Designing a minibinder against IscA

The starting design is a 92-residue minibinder against IscA, an iron-binding protein of Fe-S cluster assembly from Actinomycetes. All structures and outcomes here are computed predictions, untested by experiment.

Target: MLTLTPNASTIVKTIADQSAQESETAQADQVGLRISSEESTPEEFTVATADAPAEGDEVVESEGARVFLSETASTVLADKVLDAQVDEAGAVTFQLGELAE

Starting design: SKKSYFRTFKYEFDFAEEAKNPKKAKKLFKRMRKLVKKNLGKKESKKMIKKIDKYEKKYKKLVKKGEGGLEKLLRRMFLDLIAALLAYRNNQ

Predicted complex (target, then binder):
């Protein structure tokens, strides 16, 4: 199961909350960040907000953040960590990897 | 501890609609104030709301002058919010 760092949880929740407030039909507690990939290129991830998980998605909840993983992405990311930070250029950078102790 | 990673991707907030439509931008500023009040303490909220007020004034000036940079301004505001949220969380 994918693990979120505290920074990633805060950032994902903030992105999802903003997206939920834009939508007339999305419930604020259902919106999350969806990470998906195709079976042909399983490590080429697409990331976007989603109003709800798609059928078959794994749902990862951490400190109010929701991440939806497509079946392929769920397999690839099962033992990985999602981290995030904001940069001085004005973008959020997400990193997928492992934490060293 | 030091992280190692195998994928990095960037996410940029899409404020193109708010940059083109002042009514949608007004809704964005309202949503930002709600997020601040929900997620920060009283002092931190007051400070961030003052920043949001300044960003909204800058937005209105740029629109009045017909100048660009509206989307970049809105992204900077949201990044200031995220920085405040992270700082608040880390001090709890």
């Amino acid at each position: 199961m994918l693990t979120l760092t505290p920074n990633a949880s805060t950032i994902v929740k903030t992105i999802a909350d903003q997206s939920a407030q834009e939508s007339e039909t999305a419930q604020a507690d259902q919106v999350g960040l969806r990470i998906s990939s195709e079976e042909s290129t399983p490590e080429e991830f697409t990331v976007a907000t989603a109003d709800a998980p798609a059928e078959g998605d794994e749902v990862v909840e951490s400190e109010g953040a929701r991440v939806f993983l497509s079946e392929t992405a769920s397999t690839v990311l099962a033992d990985k960590v999602l981290d995030a930070q904001v940069d001085e250029a004005g973008a959020v950078t997400f990193q997928l990897g492992e934490l060293a102790e | 501890s030091k992280k190692s990673y195998f994928r990095t991707f960037k996410y940029e907030f899409d404020f193109a609609e708010e940059a083109k439509n002042p009514k949608k931008a007004k809704k964005l500023f309202k949503r930002m104030r709600k997020l601040v009040k929900k997620n920060l303490g009283k002092k931190e909220s007051k400070k961030m709301i003052k920043k949001i007020d300044k960003y909204e004034k800058k937005y209105k000036k740029l629109v009045k002058k017909g100048e660009g940079g509206l989307e970049k301004l809105l992204r900077r505001m949201f990044l200031d919010l995220i920085a405040a949220l992270l700082a608040y969380r880390n001090n709890q």

The binder's first strand pairs with the target's backbone from Val92 to Glu98. Its fourth helix lies against the target helix bearing Thr10, Ile11 and Thr14, while its second reaches target Gln18, Gln21 and Glu22. Each variant is built on and compared with the best design so far, called the template.

1. What is your verdict on T8S/L79A: tighter, looser or the same predicted binding? Binder Thr8 touches target Gln95, and binder Leu79, in the fourth helix, meets target Val86 and Gly90. Result: Tighter, and both changes enter the template. The serine keeps the threonine's contact, while the alanine meets target Glu88. A smaller side chain may sit more easily against this target loop, though neither change is tested alone.

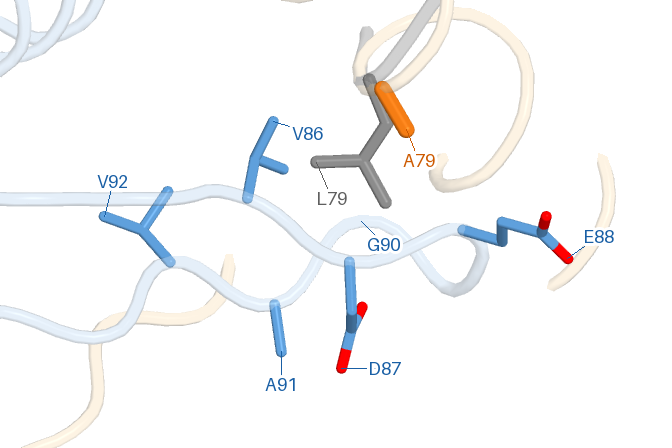
L79A near target Val86, Glu88 and Gly90, with the old side chain gray, the new one orange and target residues blue. The close-ups each come from a single predicted structure, whose polar contacts are dashed; the text counts only contacts that most of the models share.

2. Assume R7L/F13V is introduced. Is binding predicted to drop? On the binder's strand, Arg7 forms a salt bridge with target Glu43 and touches Phe45 and Leu96; in the following loop, binder Phe13 rests on target Ile15. Result: No, it is predicted to stay level, and the template stands. Leucine loses the salt bridge but keeps the nonpolar contacts, and valine only grazes the target. The bridge appears dispensable.

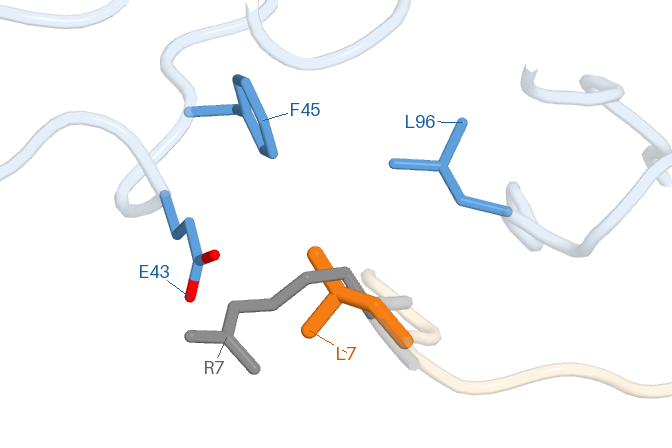
R7L with target Glu43, Phe45 and Leu96.

3. Does L28G/R89K improve predicted binding? Binder Leu28, in the second helix, brushes target Gln18; binder Arg89, in the fourth, touches target Pro6 and pairs with Glu63. Result: No, it makes it far worse. The binder cannot be placed reliably, leaving no contacts to interpret. Since lysine preserves the charge, a plausible cause is glycine destabilizing the second helix.

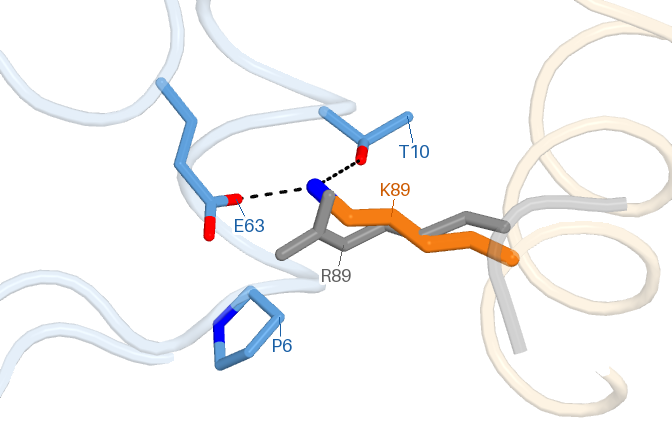
R89K with target Pro6, Thr10 and Glu63.

4. Is R7S/R75I predicted to bind tighter, looser or the same? Binder Arg7 contacts target Glu43, Phe45 and Leu96, while binder Arg75, in the fourth helix, skims target Ala89 and Gly90. Result: The same, so neither change is kept. Isoleucine settles against target Gly90. Serine retains only target Leu96, including the backbone hydrogen bond, which may matter more than the side chain.

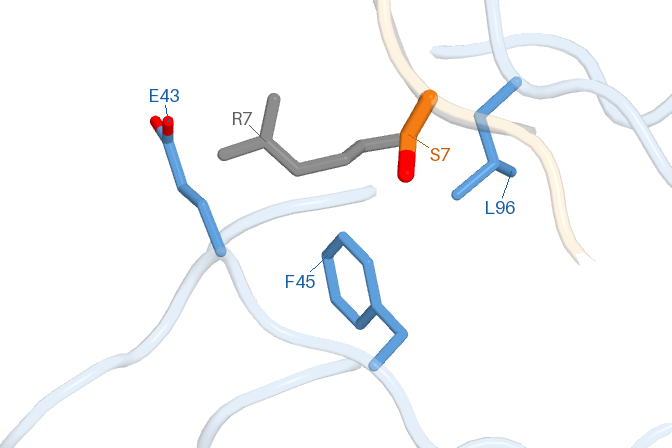
R7S with target Glu43, Phe45 and Leu96.

5. Suppose Y11F/R31Q/L85R is introduced. Is binding predicted to drop? The binder's strand residue Tyr11 touches target Ile15 and Phe94, its Arg31 pairs with target Glu22, and its Leu85 rests on target Thr14. Result: No, it is predicted to rise, and all three join the template. Phenylalanine adds target Thr49, and glutamine hydrogen-bonds to target Gln18 and Gln21. The new arginine bonds to target Thr14 and forms a salt bridge with Asp17. Both nonpolar packing and polar pairing may help, but their shares are unknown.

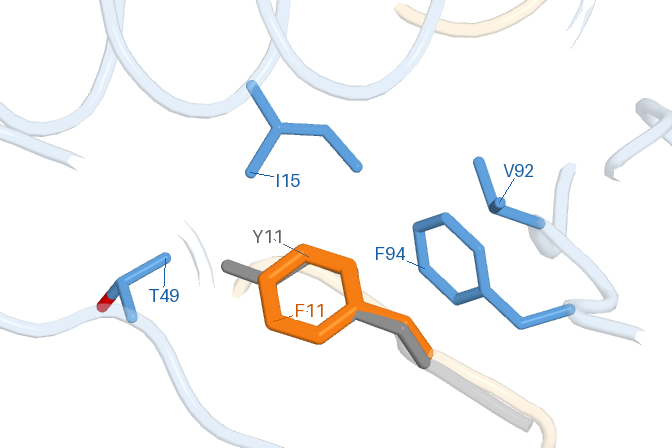
Y11F with target Ile15, Thr49, Val92 and Phe94.

6. Does K2N/S4P/K10T improve modelled binding? Binder Ser4 shares a backbone hydrogen bond with target Glu98, while binder Lys2 and Lys10 make only glancing contacts. Result: No, it is roughly neutral and is set aside. Asparagine and proline hold no stable contact, and threonine remains peripheral. The bond at the strand's tip seems expendable.

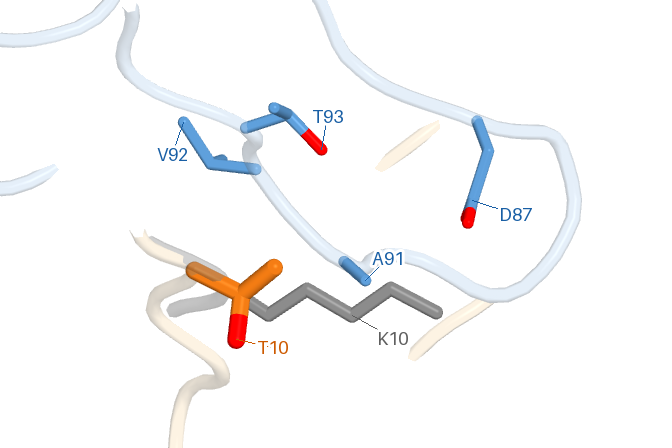
K10T with target Asp87, Ala91, Val92 and Thr93.

7. How would you call F13K/N39A: tighter, looser or the same? Both sit in binder loops, where Phe13 lies against target Ile15, Gln18 and Ser19, and binder Asn39 grazes target Asp17. Result: Far looser, by prediction. The binder shifts, and neither new residue holds the target. Putting a charge beside nonpolar target Ile15 is a likely problem, though the alanine may contribute.

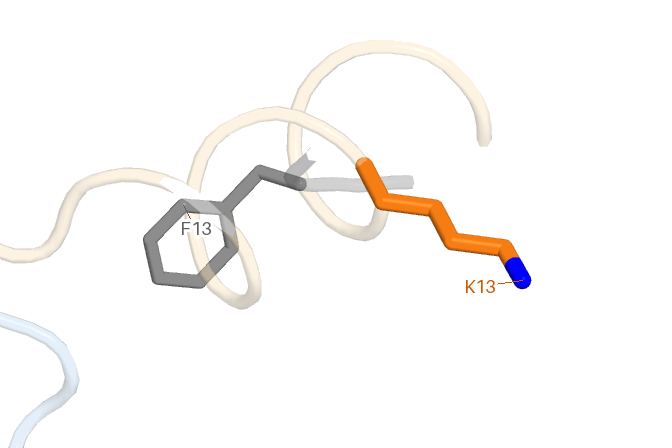
F13K, with the old binder laid onto the new pose.

8. Assume F78W/A83K is made in the fourth helix. Is binding predicted to drop? Binder Phe78 touches target Thr14, Ile15 and Gln18; binder Ala83 has no lasting contact. Result: No, it is predicted to stay level, and the template remains. Tryptophan keeps those partners and bonds to the backbone of target Gly90, while lysine reaches target Val86. Binder Ile82 loses target Thr14, perhaps offsetting the gains.

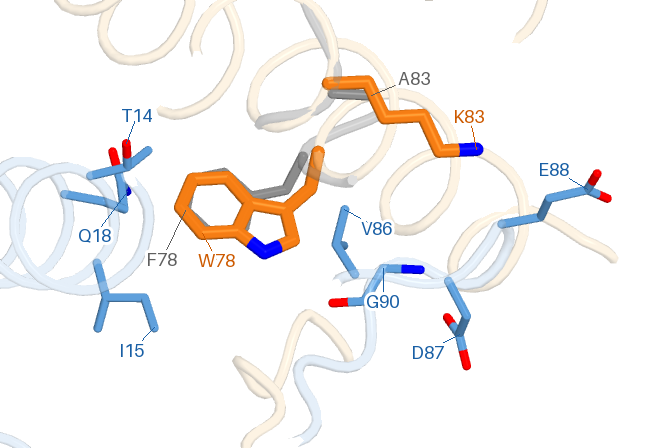
F78W/A83K with target Thr14, Ile15, Gln18, Val86 and Gly90.

9. Does K2L/R75Y improve predicted binding? Binder Lys2 brushes target Glu98 and Ala100, and binder Arg75 brushes target Gly90. Result: No, it is roughly neutral and is not kept. Leucine meets target Val81, Asp83, Gln95 and Gly97, and tyrosine bonds to the backbone of target Val92. However, binder Tyr5 releases target Asp83 and Leu96, suggesting an even trade.

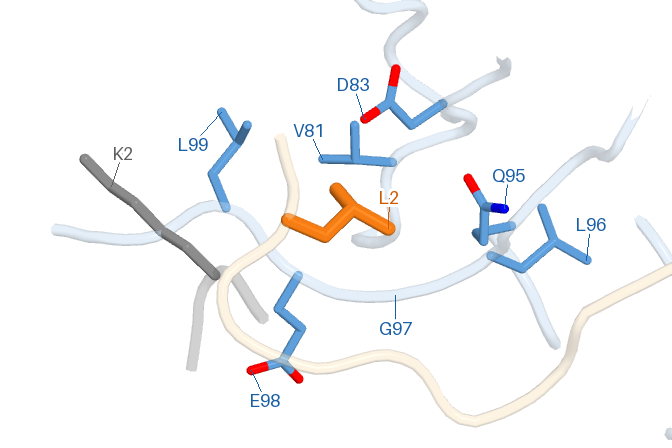
K2L with target Val81, Asp83, Gln95 and Gly97.

10. What is your verdict on S4P/L35I: tighter, looser or the same? Binder Ser4 bonds to target Glu98, and binder Leu35, in the second helix, lies against target Asp17, Gln18 and Gln21. Result: Predicted binding is far looser. The binder moves, bringing proline to target Glu43, Phe45 and Val76, and isoleucine loses target Gln21. Because S4P is tolerated in variant 6, suspicion falls on isoleucine's branching close to the backbone, or on the combination.

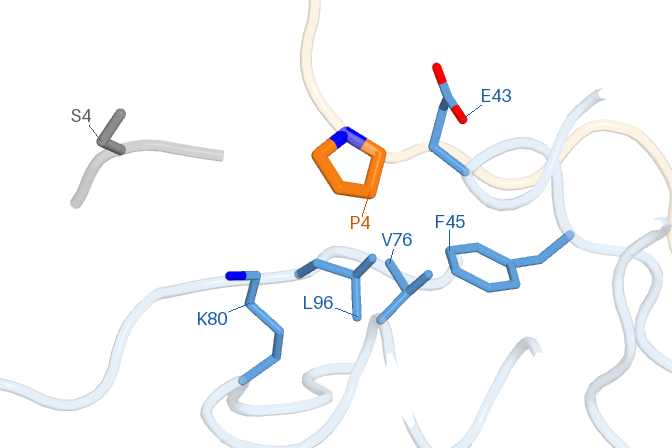
S4P near target Glu43, Phe45 and Val76, with the old binder laid onto the new pose.

11. With R7E/E12L, is binding predicted to drop? Binder Arg7 contacts target Glu43, Phe45 and Leu96, and the binder's loop residue Glu12 touches target Ala91. Result: Yes, it is predicted to drop sharply. Neither replacement stays in contact. Since leucine and serine are tolerated at binder position 7, repulsion from target Glu43 is plausible, although E12L could share the blame.

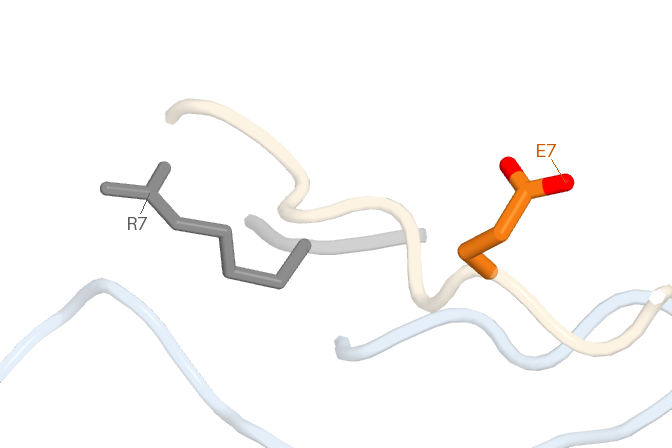
R7E, with the old binder laid onto the new pose.

12. Does S4E/L35A/R76N improve computed binding? Binder Ser4 pairs with target Glu98, binder Leu35 covers target Asp17, Gln18 and Gln21, and binder Arg76 skims target Ala89. Result: No, it makes it much worse. Glutamate loses contact, alanine and asparagine touch only lightly, and binder Gln31 loses hydrogen bonds. Alanine may be too small to seat the second helix, but its effect is not isolated.

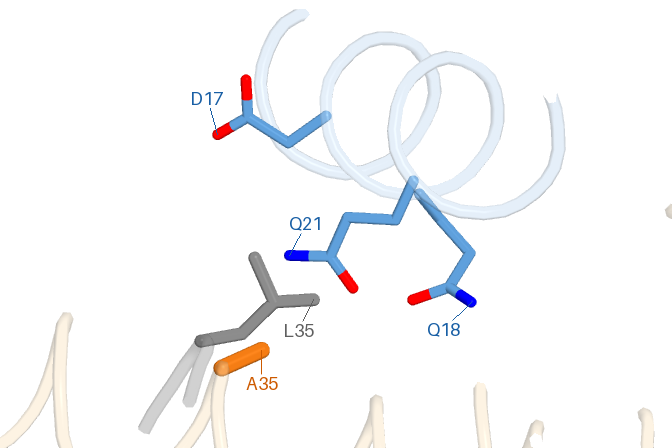
L35A with target Asp17, Gln18 and Gln21.

13. Is F13M/A83K predicted to bind tighter, looser or the same? Binder Phe13 touches target Ile15, Gln18 and Ser19, while binder Ala83 has no regular partner. Result: Tighter, and both changes enter the template. Methionine keeps target Ile15 and Gln18, and lysine meets target Val86. A83K brings no net gain in variant 8, hinting that flexible, nonpolar methionine helps, alone or with the lysine.

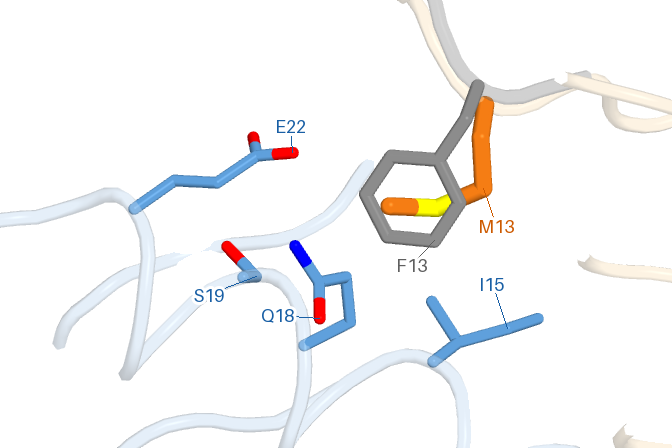
F13M with target Ile15, Gln18, Ser19 and Glu22.

14. Assume R75K/F78W is introduced. Is binding predicted to drop? Binder Arg75 grazes target Gly90, and binder Phe78 rests on target Thr14, Ile15 and Gln18. Result: No, it is predicted to stay level, leaving the template unchanged. Lysine remains marginal, and tryptophan adds target Gly90. Binder Met13, Ala79 and Ile82 lose contacts, so the larger ring may crowd its neighbours.

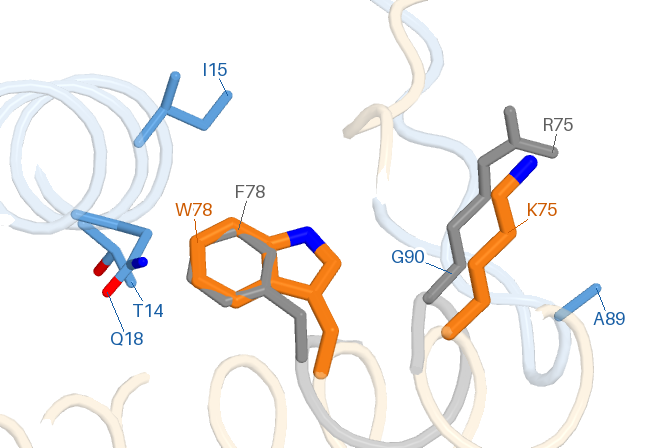
R75K/F78W with target Thr14, Ile15, Gln18, Ala89 and Gly90.

15. Does K3H/S4L/F6D improve predicted binding? Binder Lys3 forms a salt bridge with target Asp83, binder Ser4 bonds to target Glu98, and binder Phe6 touches target Lys80, Leu96 and Gly97. Result: No, it is roughly neutral and is not adopted. All three positions disengage. The contacts do not explain why this costs so little; perhaps the strand's start contributes less than it appears to.

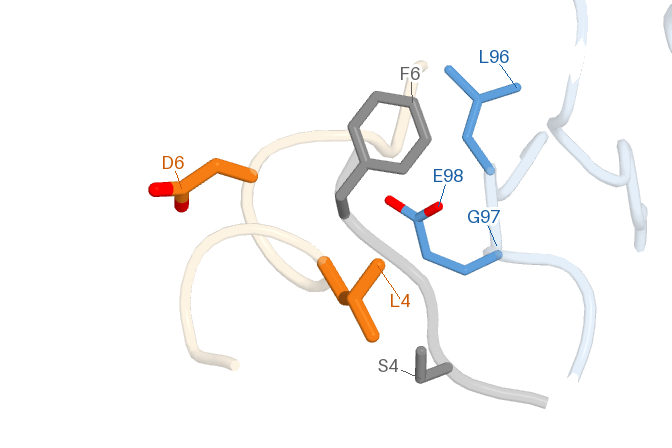
S4L/F6D near target Leu96, Gly97 and Glu98, with the old binder laid onto the new pose.

16. How would you call R7G/R89K: tighter, looser or the same? Binder Arg7 and Arg89 form salt bridges with target Glu43 and Glu63, respectively. Result: The same, by prediction, so the template stands. Glycine keeps the backbone bond to target Leu96, and lysine preserves the bridge to target Glu63, which apparently suffices. This also points to L28G as the trouble in variant 3.

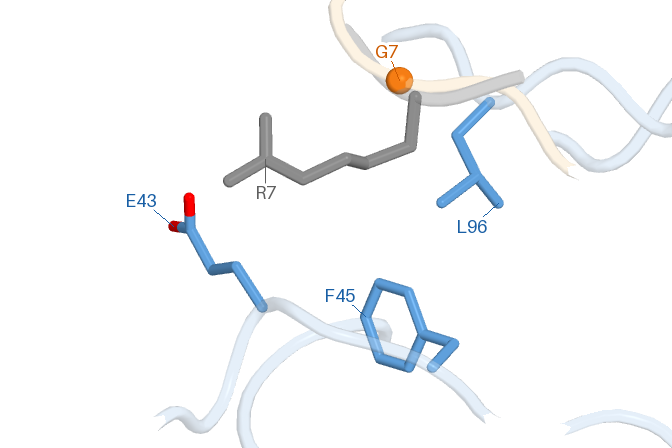
R7G with target Glu43, Phe45 and Leu96.

17. Suppose F6R/M13R is introduced. Is binding predicted to drop? Binder Phe6 meets target Lys80, Leu96 and Gly97, and binder Met13 meets target Ile15 and Gln18. Result: Yes, it is predicted to drop. Binder Arg6 hardly reaches the target. Binder Arg13 bonds to target Gln18 and Glu22 but abandons Ile15. Since losing binder Phe6 is tolerated in variant 15, the charge at position 13 is the likelier cause.

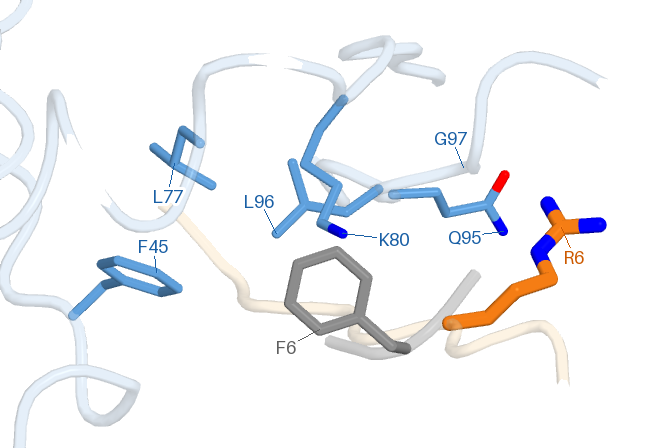
F6R with target Lys80, Gln95, Leu96 and Gly97.

The best design is variant 13, carrying T8S/Y11F/F13M/R31Q/L79A/A83K/L85R. It is predicted to bind far better than the start, with a confidently modelled interface.

Final design: SKKSYFRSFKFEMDFAEEAKNPKKAKKLFKQMRKLVKKNLGKKESKKMIKKIDKYEKKYKKLVKKGEGGLEKLLRRMFADLIKARLAYRNNQ

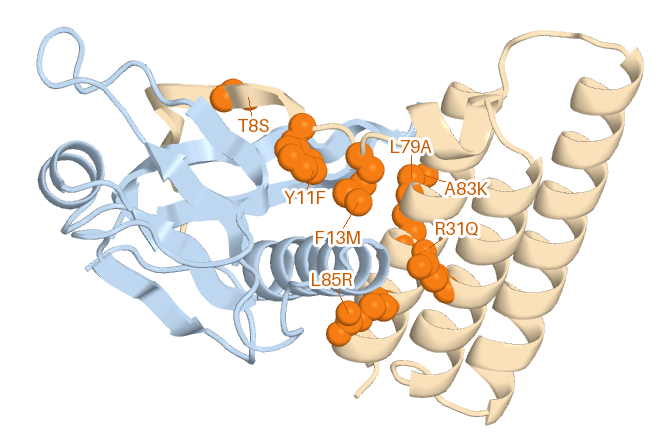
The final complex, with the target pale blue, the binder pale orange and side chains that differ from the start as orange spheres.

The predictions favor a binder strand paired with target Val92, Phe94 and Leu96, with aromatic side chains at binder positions 9 and 11. Against the target helix, they favor nonpolar binder residues: Met13, Leu35 and Phe78, alongside the unvaried Ile82 and Leu86. Binder Gln31 and Arg85 supply polar partners, and a positive residue at 89 matches target Glu63. Small binder Ala79 and long Lys83 suit the region from target Val86 to Gly90, though every gain comes from combined changes.

The strand's start and binder position 75 are fairly forgiving, and extra contacts there bring no predicted benefit. Judging from the combinations that fare worse, the binder should avoid a positive charge at 13, alanine or isoleucine at 35, glycine at 28, and glutamate at 7 together with leucine at 12.